Engineer: How does a nanobody grip a site where acidic side chains sit among hydrophobic patches and exposed backbone? The target is a GNAT family N-acetyltransferase from Vibrionales.

Target sequence: MLKIKIDLHKEEISWVTEIRQLNSDILHRHILPKLQHHSYLIDFEFNERESIGTIVSGNGNTLGHFTLL

Starting nanobody: QVQLVETGGGLVQPGGSLRLSCAASGFFFGLNDMGWARQVPGKGLEWVSYISSGGNPYYQSSVKGRFTISRDNAKSTVYLQMNSLKPEDTAVYYCARIRAGGSPLDIVEAAAYWGQGTQVTVSS

The predicted pose of the binder on its target:
Amino acid sequence: MLKIKIDLHKEEISWVTEIRQLNSDILHRHILPKLQHHSYLIDFEFNERESIGTIVSGNGNTLGHFTLL
Amino acid sequence: QVQLVETGGGLVQPGGSLRLSCAASGFFFGLNDMGWARQVPGKGLEWVSYISSGGNPYYQSSVKGRFTISRDNAKSTVYLQMNSLKPEDTAVYYCARIRAGGSPLDIVEAAAYWGQGTQVTVSS
């Protein structure tokens, strides 16, 4: 199990959760229910060196970030 | 920079086989869903196959049972094994990185990045 911290900018929330692996389907399932907008297409970028990821809308807007703990 | 490079296309007889490869770089490969679409001459772009980041494959009905999608996360590569090829499979095949939340039926809409394509020609 991997521990990740997720921060959503507009919603102004942060939480920690455990996931079996770092993949977009798992991240999507944890993040979509907490988004204020009906934005179902989400892209994720991850910097392995920094262990920091970015949550991006289908329009290219940054929605938040996640960190591998 | 995100890059997707397709290889393995060529000319093959009906009933033959080809294996396409898509080499990915510039992103954390294991994070993303990946897919294949094709541009058939005189038609729009259509989805072919999709593999989730967790490794679950999906196929358009016209290729199910003949094509097999797979991924090797250690090599950052997606594969499309194409068996029992038909003239109707003639197309330019494109690899894509897919946004989360997309449906297999909407791969063309859901794709974030595309490769340059590889030509597959099935002819007698």

Analyst: It has to cover the greasy surface while compensating polar groups for the water they lose. Every structure here, and every gain or loss in binding, is a computed estimate rather than a measurement. Numbering runs sequentially along each chain, and each variant is compared with the incumbent, the best design so far.

Engineer: In the binder's CDR3, R99 rests against target L41 and D43, while A110 grazes L41. Rate R99N/A110K as positive, negative or null for affinity.

Analyst: Negative, by prediction. No reliable pose emerges, so the new contacts are unknown. Asparagine may be too short to replace arginine's packing, but either edit could be responsible.

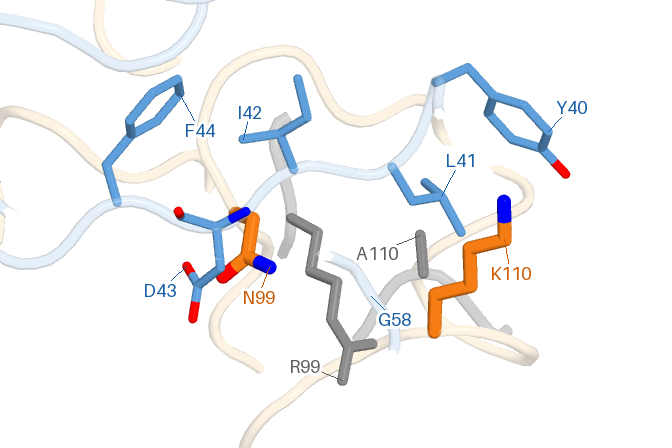
R99N/A110K overlaid on the incumbent's pose near target L41 and D43, with old side chains gray, new ones orange and target residues blue. In every panel, a dashed line is a polar contact in that particular model; some don't hold up in repeat predictions, and the text doesn't count them.

Engineer: Binder L31, in CDR1, contacts target L22, N23, F44 and E45, and its backbone hydrogen-bonds to S24. What's the binding outcome of L31V?

Analyst: A predicted reduction, with no trustworthy pose. Valine is shorter and branches closer to the backbone, so it may underfill the patch or disturb those hydrogen bonds.

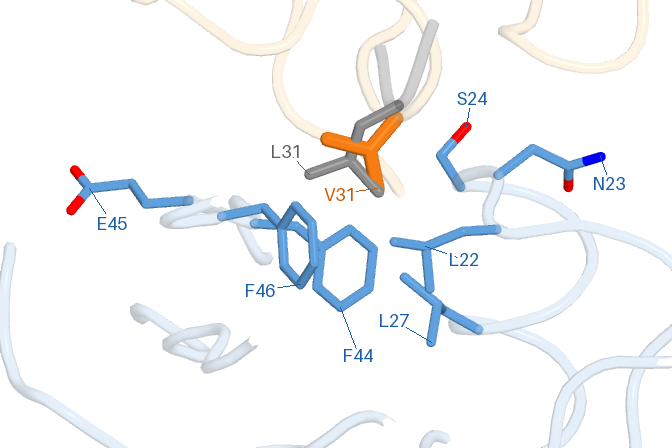
L31V beside target L22, N23, S24 and F44.

Engineer: R99K keeps the binder's positive charge beside target L41 and D43. True or false: this variant no longer binds as well as the incumbent.

Analyst: True, it is predicted to bind less well, and its placement is uncertain. Charge alone seems insufficient in this setting; arginine's broad, flat tip may contribute.

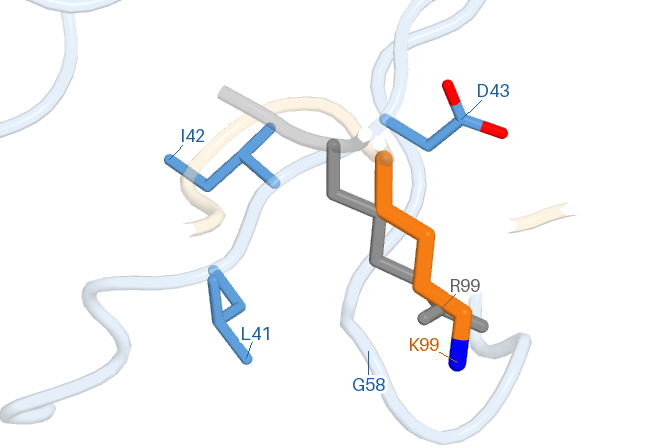
R99K overlaid on the incumbent's pose near target L41, D43 and G58.

Engineer: Binder S53, in CDR2, touches and hydrogen-bonds to target N23. Suppose S53Q were present. Would this be a poorer binder?

Analyst: Yes, a poorer one in the predictions, without a dependable pose. Glutamine can also hydrogen-bond, but it may overshoot a partner that serine already reaches.

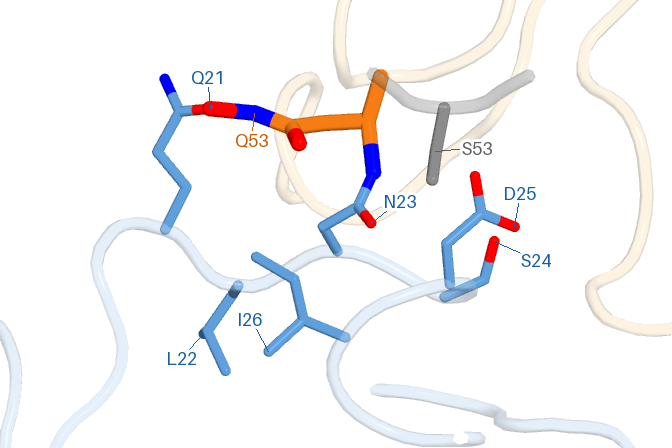
S53Q near target N23, S24 and D25.

Engineer: Binder R97, in CDR3, forms a salt bridge with target D43. Is R97S positive, negative or null for affinity?

Analyst: Negative is the expectation. The complex is poorly defined, but serine has neither the charge nor the reach for that bridge, which probably explains the loss.

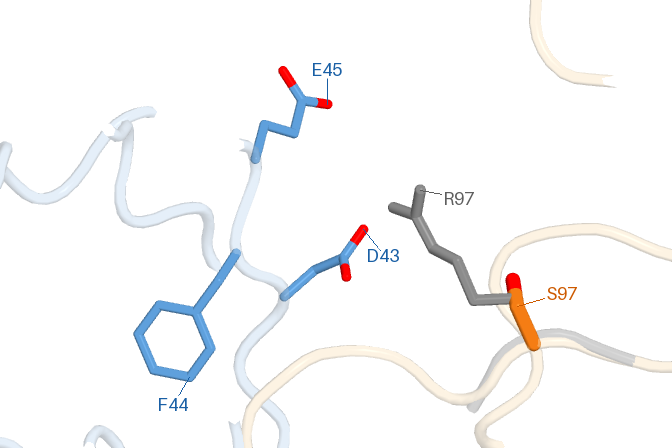
R97S overlaid on the incumbent's pose near target D43 and E45.

Engineer: In the binder's CDR2, S52 just brushes target D25, and G54 brushes N23 and D25. In CDR3, Y113 skims target D43 and E45. What's the binding outcome of S52R/G54A/Y113F?

Analyst: A predicted improvement, and all three edits enter the incumbent. Binder R52 forms a salt bridge with D25 on the target's helix, A54 has no lasting contact, and F113 still only skims the same acids. The new charge pair is the likeliest reason, though this variant doesn't isolate it.

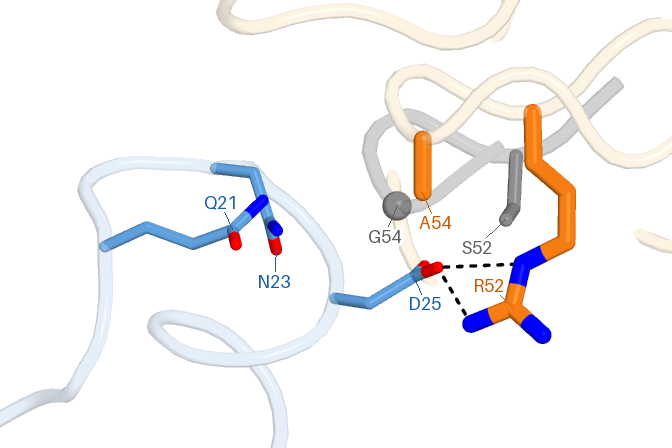
S52R and G54A near target Q21, N23 and D25.

Engineer: Binder R97 now bridges to both target D43 and E45. Binder R99 lies against target L41, D43 and G58, hydrogen-bonding to the G58 backbone. True or false: with R97Q/R99Q, binding falls below the incumbent's.

Analyst: True, far below by prediction, and no pose is convincing. Glutamine is polar but neutral, so two positive charges disappear beside an acidic strand. That probably matters, although each edit's share is unknown.

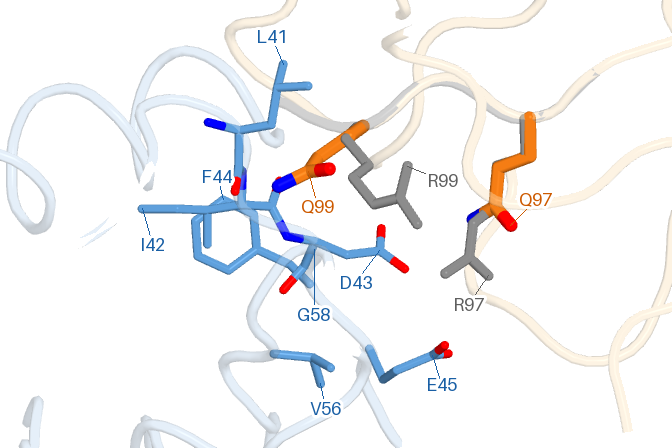
R97Q/R99Q overlaid on the incumbent's pose near target L41, D43, E45 and G58.

Engineer: Binder A110 now sits against target L41. Suppose A110W were present. Would binding be poorer?

Analyst: Yes, modelled binding is poorer, and the pose is unsettled. Tryptophan offers more hydrophobic surface, but where alanine already touches, there may be no room for its rings.

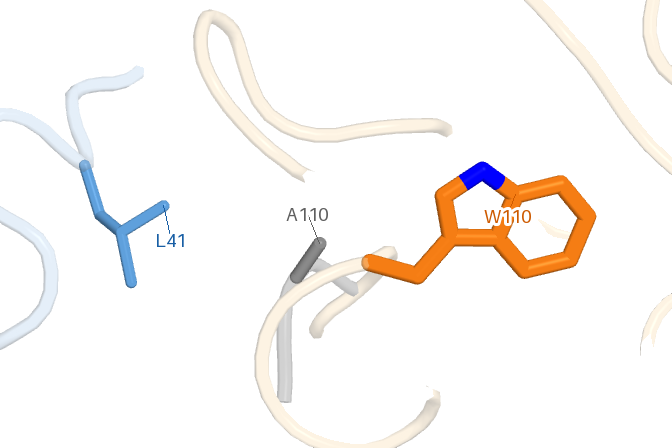
A110W beside target L41.

Engineer: Take R99K on this incumbent, where the arginine meets target L41 and D43 and bonds to the G58 backbone. Positive, negative or null?

Analyst: Negative again, as computed, with no clear placement. Lysine has fewer hydrogen-bond donors and a different shape, so it may hold this arrangement less well.

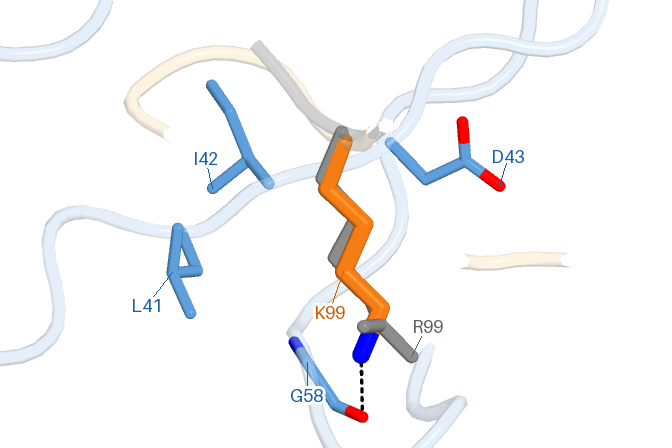
R99K near target L41, D43 and G58.

Engineer: What's the binding outcome of R97N, which replaces the arginine pairing with target D43 and E45?

Analyst: A large predicted reduction. There is no reliable structure to inspect, but a short, neutral amide cannot make those salt bridges. Together with R97S, this suggests the position needs a long, positive side chain.

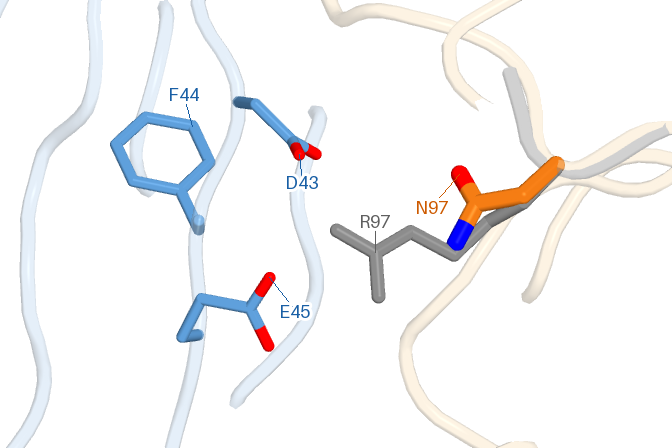
R97N overlaid on the incumbent's pose near target D43 and E45.

Engineer: Binder F28 contacts target F46 and E48, and binder D33 sits near the like-charged target D25. Binder A100 touches target S24, H28 and F44, with a backbone-to-backbone hydrogen bond to I42. True or false: F28Y/D33S/A100S binds less well than the incumbent.

Analyst: True, according to the prediction, which leaves the pose in doubt. Removing the acid should ease repulsion, but adding hydroxyls at two packing positions may cost more. The three effects can't be separated.

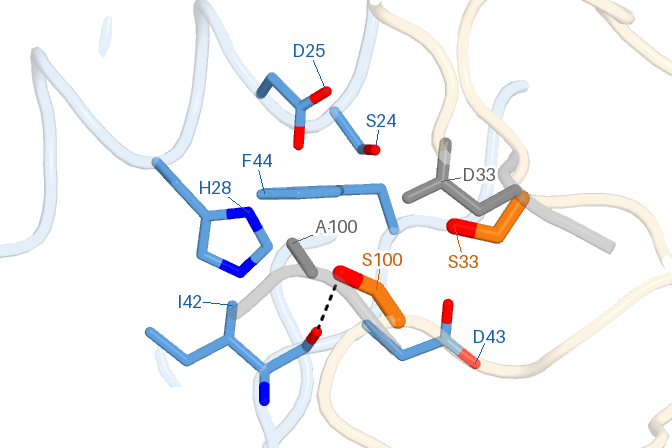
A100S and D33S near target S24, D25, H28 and I42.

Engineer: Binder N32, in CDR1, makes only glancing contact with target S24, D43 and F44. Suppose N32H were present. Would this become a poorer binder?

Analyst: No, it is predicted to be a far better one, and it becomes the incumbent. H32 hydrogen-bonds to the backbone of target F44, perhaps because histidine spans a gap that asparagine cannot. The gain comes even though binder L31 loses its packing with target E45, and binder A100 its packing with F44.

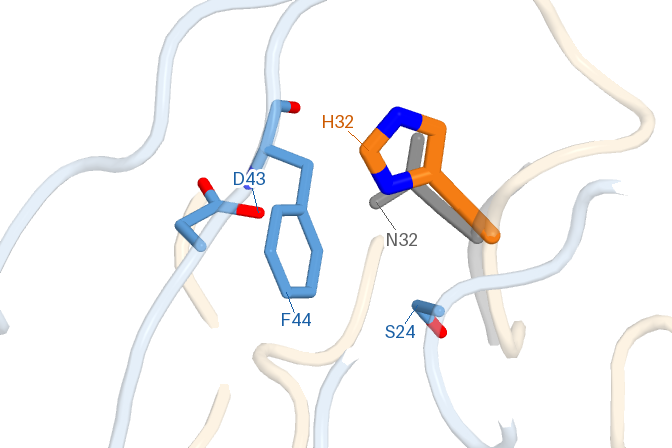
N32H near target S24, D43 and F44.

Engineer: Binder A100 still touches target S24 and H28 and bonds to the I42 backbone. Its neighbor G101 grazes target H28, Y40 and L41. Rate A100L/G101H for affinity.

Analyst: Strongly negative, by prediction. Yet L100 keeps those contacts and adds target F44, while H101 leans on L41. Binder D33 and S53 gain hydrogen bonds to target S24, and binder A110 loses L41. These contacts don't explain so large a drop; strain from crowding the loop is one possibility.

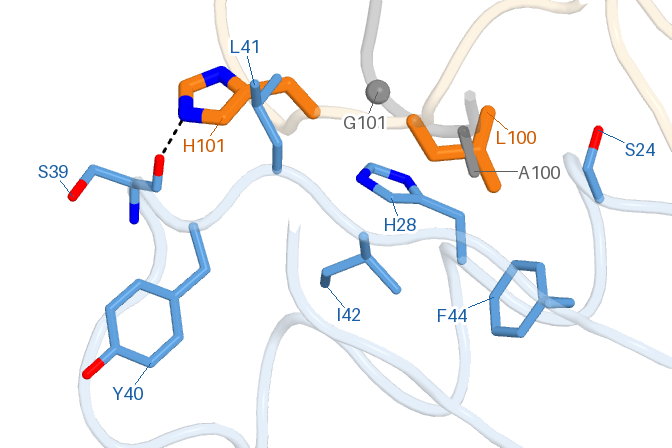
A100L/G101H near target S24, H28, L41 and F44.

Engineer: In the incumbent, D33 hardly meets target S24, S53 rests on target N23, and R99 on target D43. What's the binding outcome of D33M/S53L/R99F?

Analyst: A large computed reduction, with no credible pose. All three edits put hydrophobic groups against polar residues, which may strip away water without replacing its hydrogen bonds. No single edit can be blamed.

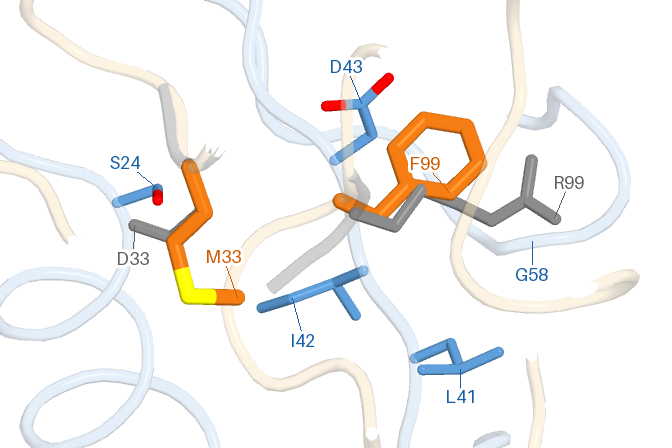
R99F and D33M overlaid on the incumbent's pose near target S24, L41 and D43.

Engineer: Binder R99 packs only against target D43, and L105, also in CDR3, has no consistent target contact. True or false: with R99K/L105E, the binder no longer matches the incumbent.

Analyst: False; it is expected to bind better, and both edits carry forward. K99 contacts target L41 and D43 and hydrogen-bonds to the G58 backbone, while E105 finds no steady partner. Lysine thus recovers contacts that arginine makes before N32H. Since R99K alone loses on both earlier backgrounds, the difference may come from H32, from an indirect effect of E105, or from both.

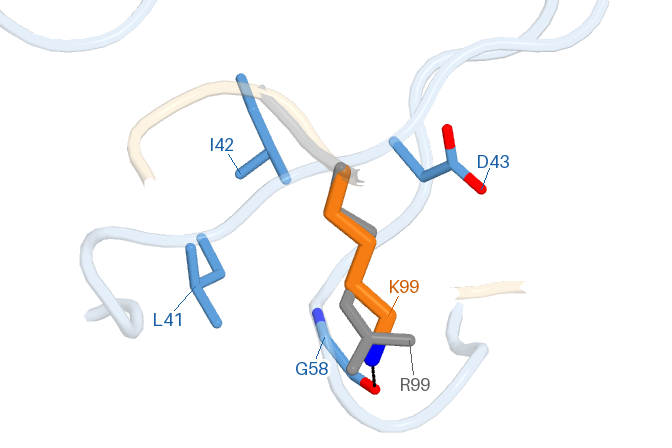
R99K beside target L41, D43 and G58.

Engineer: Binder F28 lies against target F46 and E48, and binder D33 is close to the negative charge of target D25. Suppose F28Y/D33H were present. Would binding be poorer?

Analyst: Yes, far poorer as modelled, and the pose changes. Y28 touches target L22, F46, E48 and L68, with a backbone hydrogen bond to E48. H33 contacts and hydrogen-bonds to target E45. Those contacts belong to a different arrangement, which may suit the rest of the interface less well.

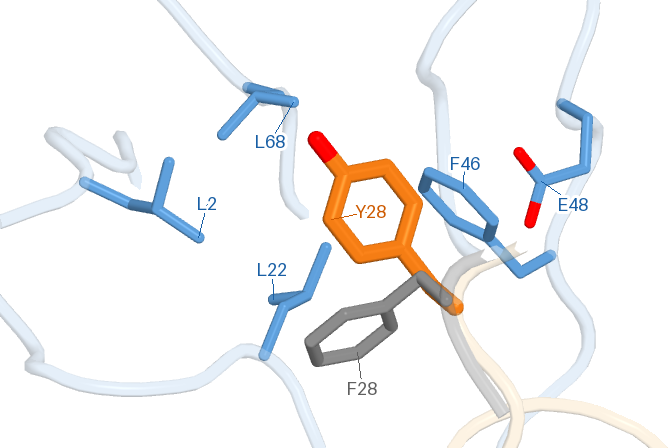
F28Y near target L22, F46, E48 and L68, with the incumbent overlaid on the variant's pose.

Engineer: Binder S53 still rests against target N23. Rate S53N as positive, negative or null.

Analyst: Negative in the prediction, although N53 keeps that contact and adds a hydrogen bond to N23. The contacts offer no explanation. Glutamine also loses here, so the position may simply prefer a small side chain.

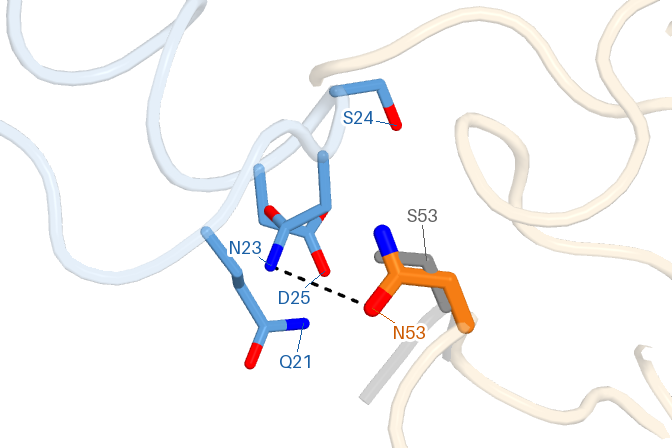
S53N near target N23, S24 and D25.

Engineer: Binder R52 lies against target D25 and forms a salt bridge with it, while A112, in CDR3, grazes target D43. What's the binding outcome of R52M/A112I?

Analyst: A large predicted reduction. M52 still touches D25 but cannot pair with its charge, and I112 presses against D43. Binder L31 and K99 add packing with target S24 and I42, respectively. Losing the bridge and covering an acid with a greasy group could both contribute.

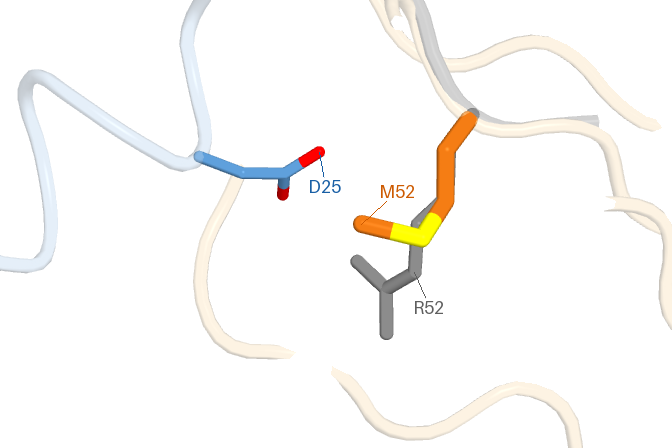
R52M beside target D25.

Engineer: Which design is best overall?

Analyst: The one carrying N32H/S52R/G54A/R99K/L105E/Y113F. It is predicted to bind far better than the start, with moderate confidence in its interface.

Its sequence: QVQLVETGGGLVQPGGSLRLSCAASGFFFGLHDMGWARQVPGKGLEWVSYIRSAGNPYYQSSVKGRFTISRDNAKSTVYLQMNSLKPEDTAVYYCARIKAGGSPEDIVEAAAFWGQGTQVTVSS

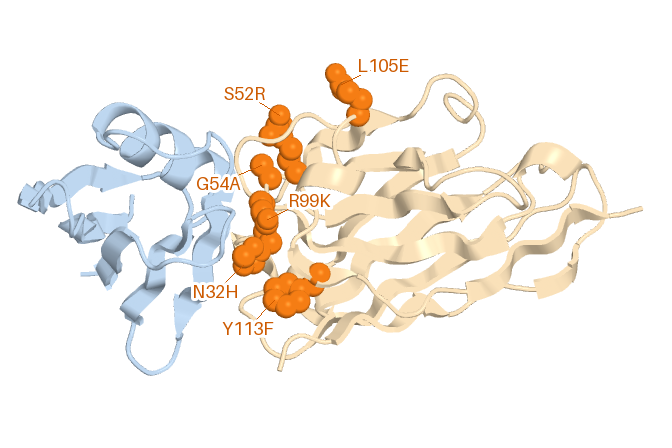
The final complex, with the target pale blue, the binder pale orange and side chains that differ from the start as orange spheres.

Engineer: So what does this target want from a binder?

Analyst: The predictions favor long, positive side chains facing its acids: binder R97 for target D43 and E45, and probably binder R52 for target D25. Position 99 also seems to suit a long cation beside target L41 and D43, with lysine preferred only in the company of H32 and E105.

They also favor hydrogen bonds to the target's backbone, from histidine at binder position 32 to F44, and from the backbones of binder L31 and A100 to S24 and I42. For packing, they support leucine at 31 and small residues at 53, 100 and 110, with phenylalanine at 28, though the evidence at 28 and 100 comes only from combined edits.

They disfavor neutralizing the salt bridges, adding bulk where small residues already touch, and setting greasy groups against polar ones. Extra contacts alone are no reason to keep an edit, since several variants gain them and still lose predicted affinity.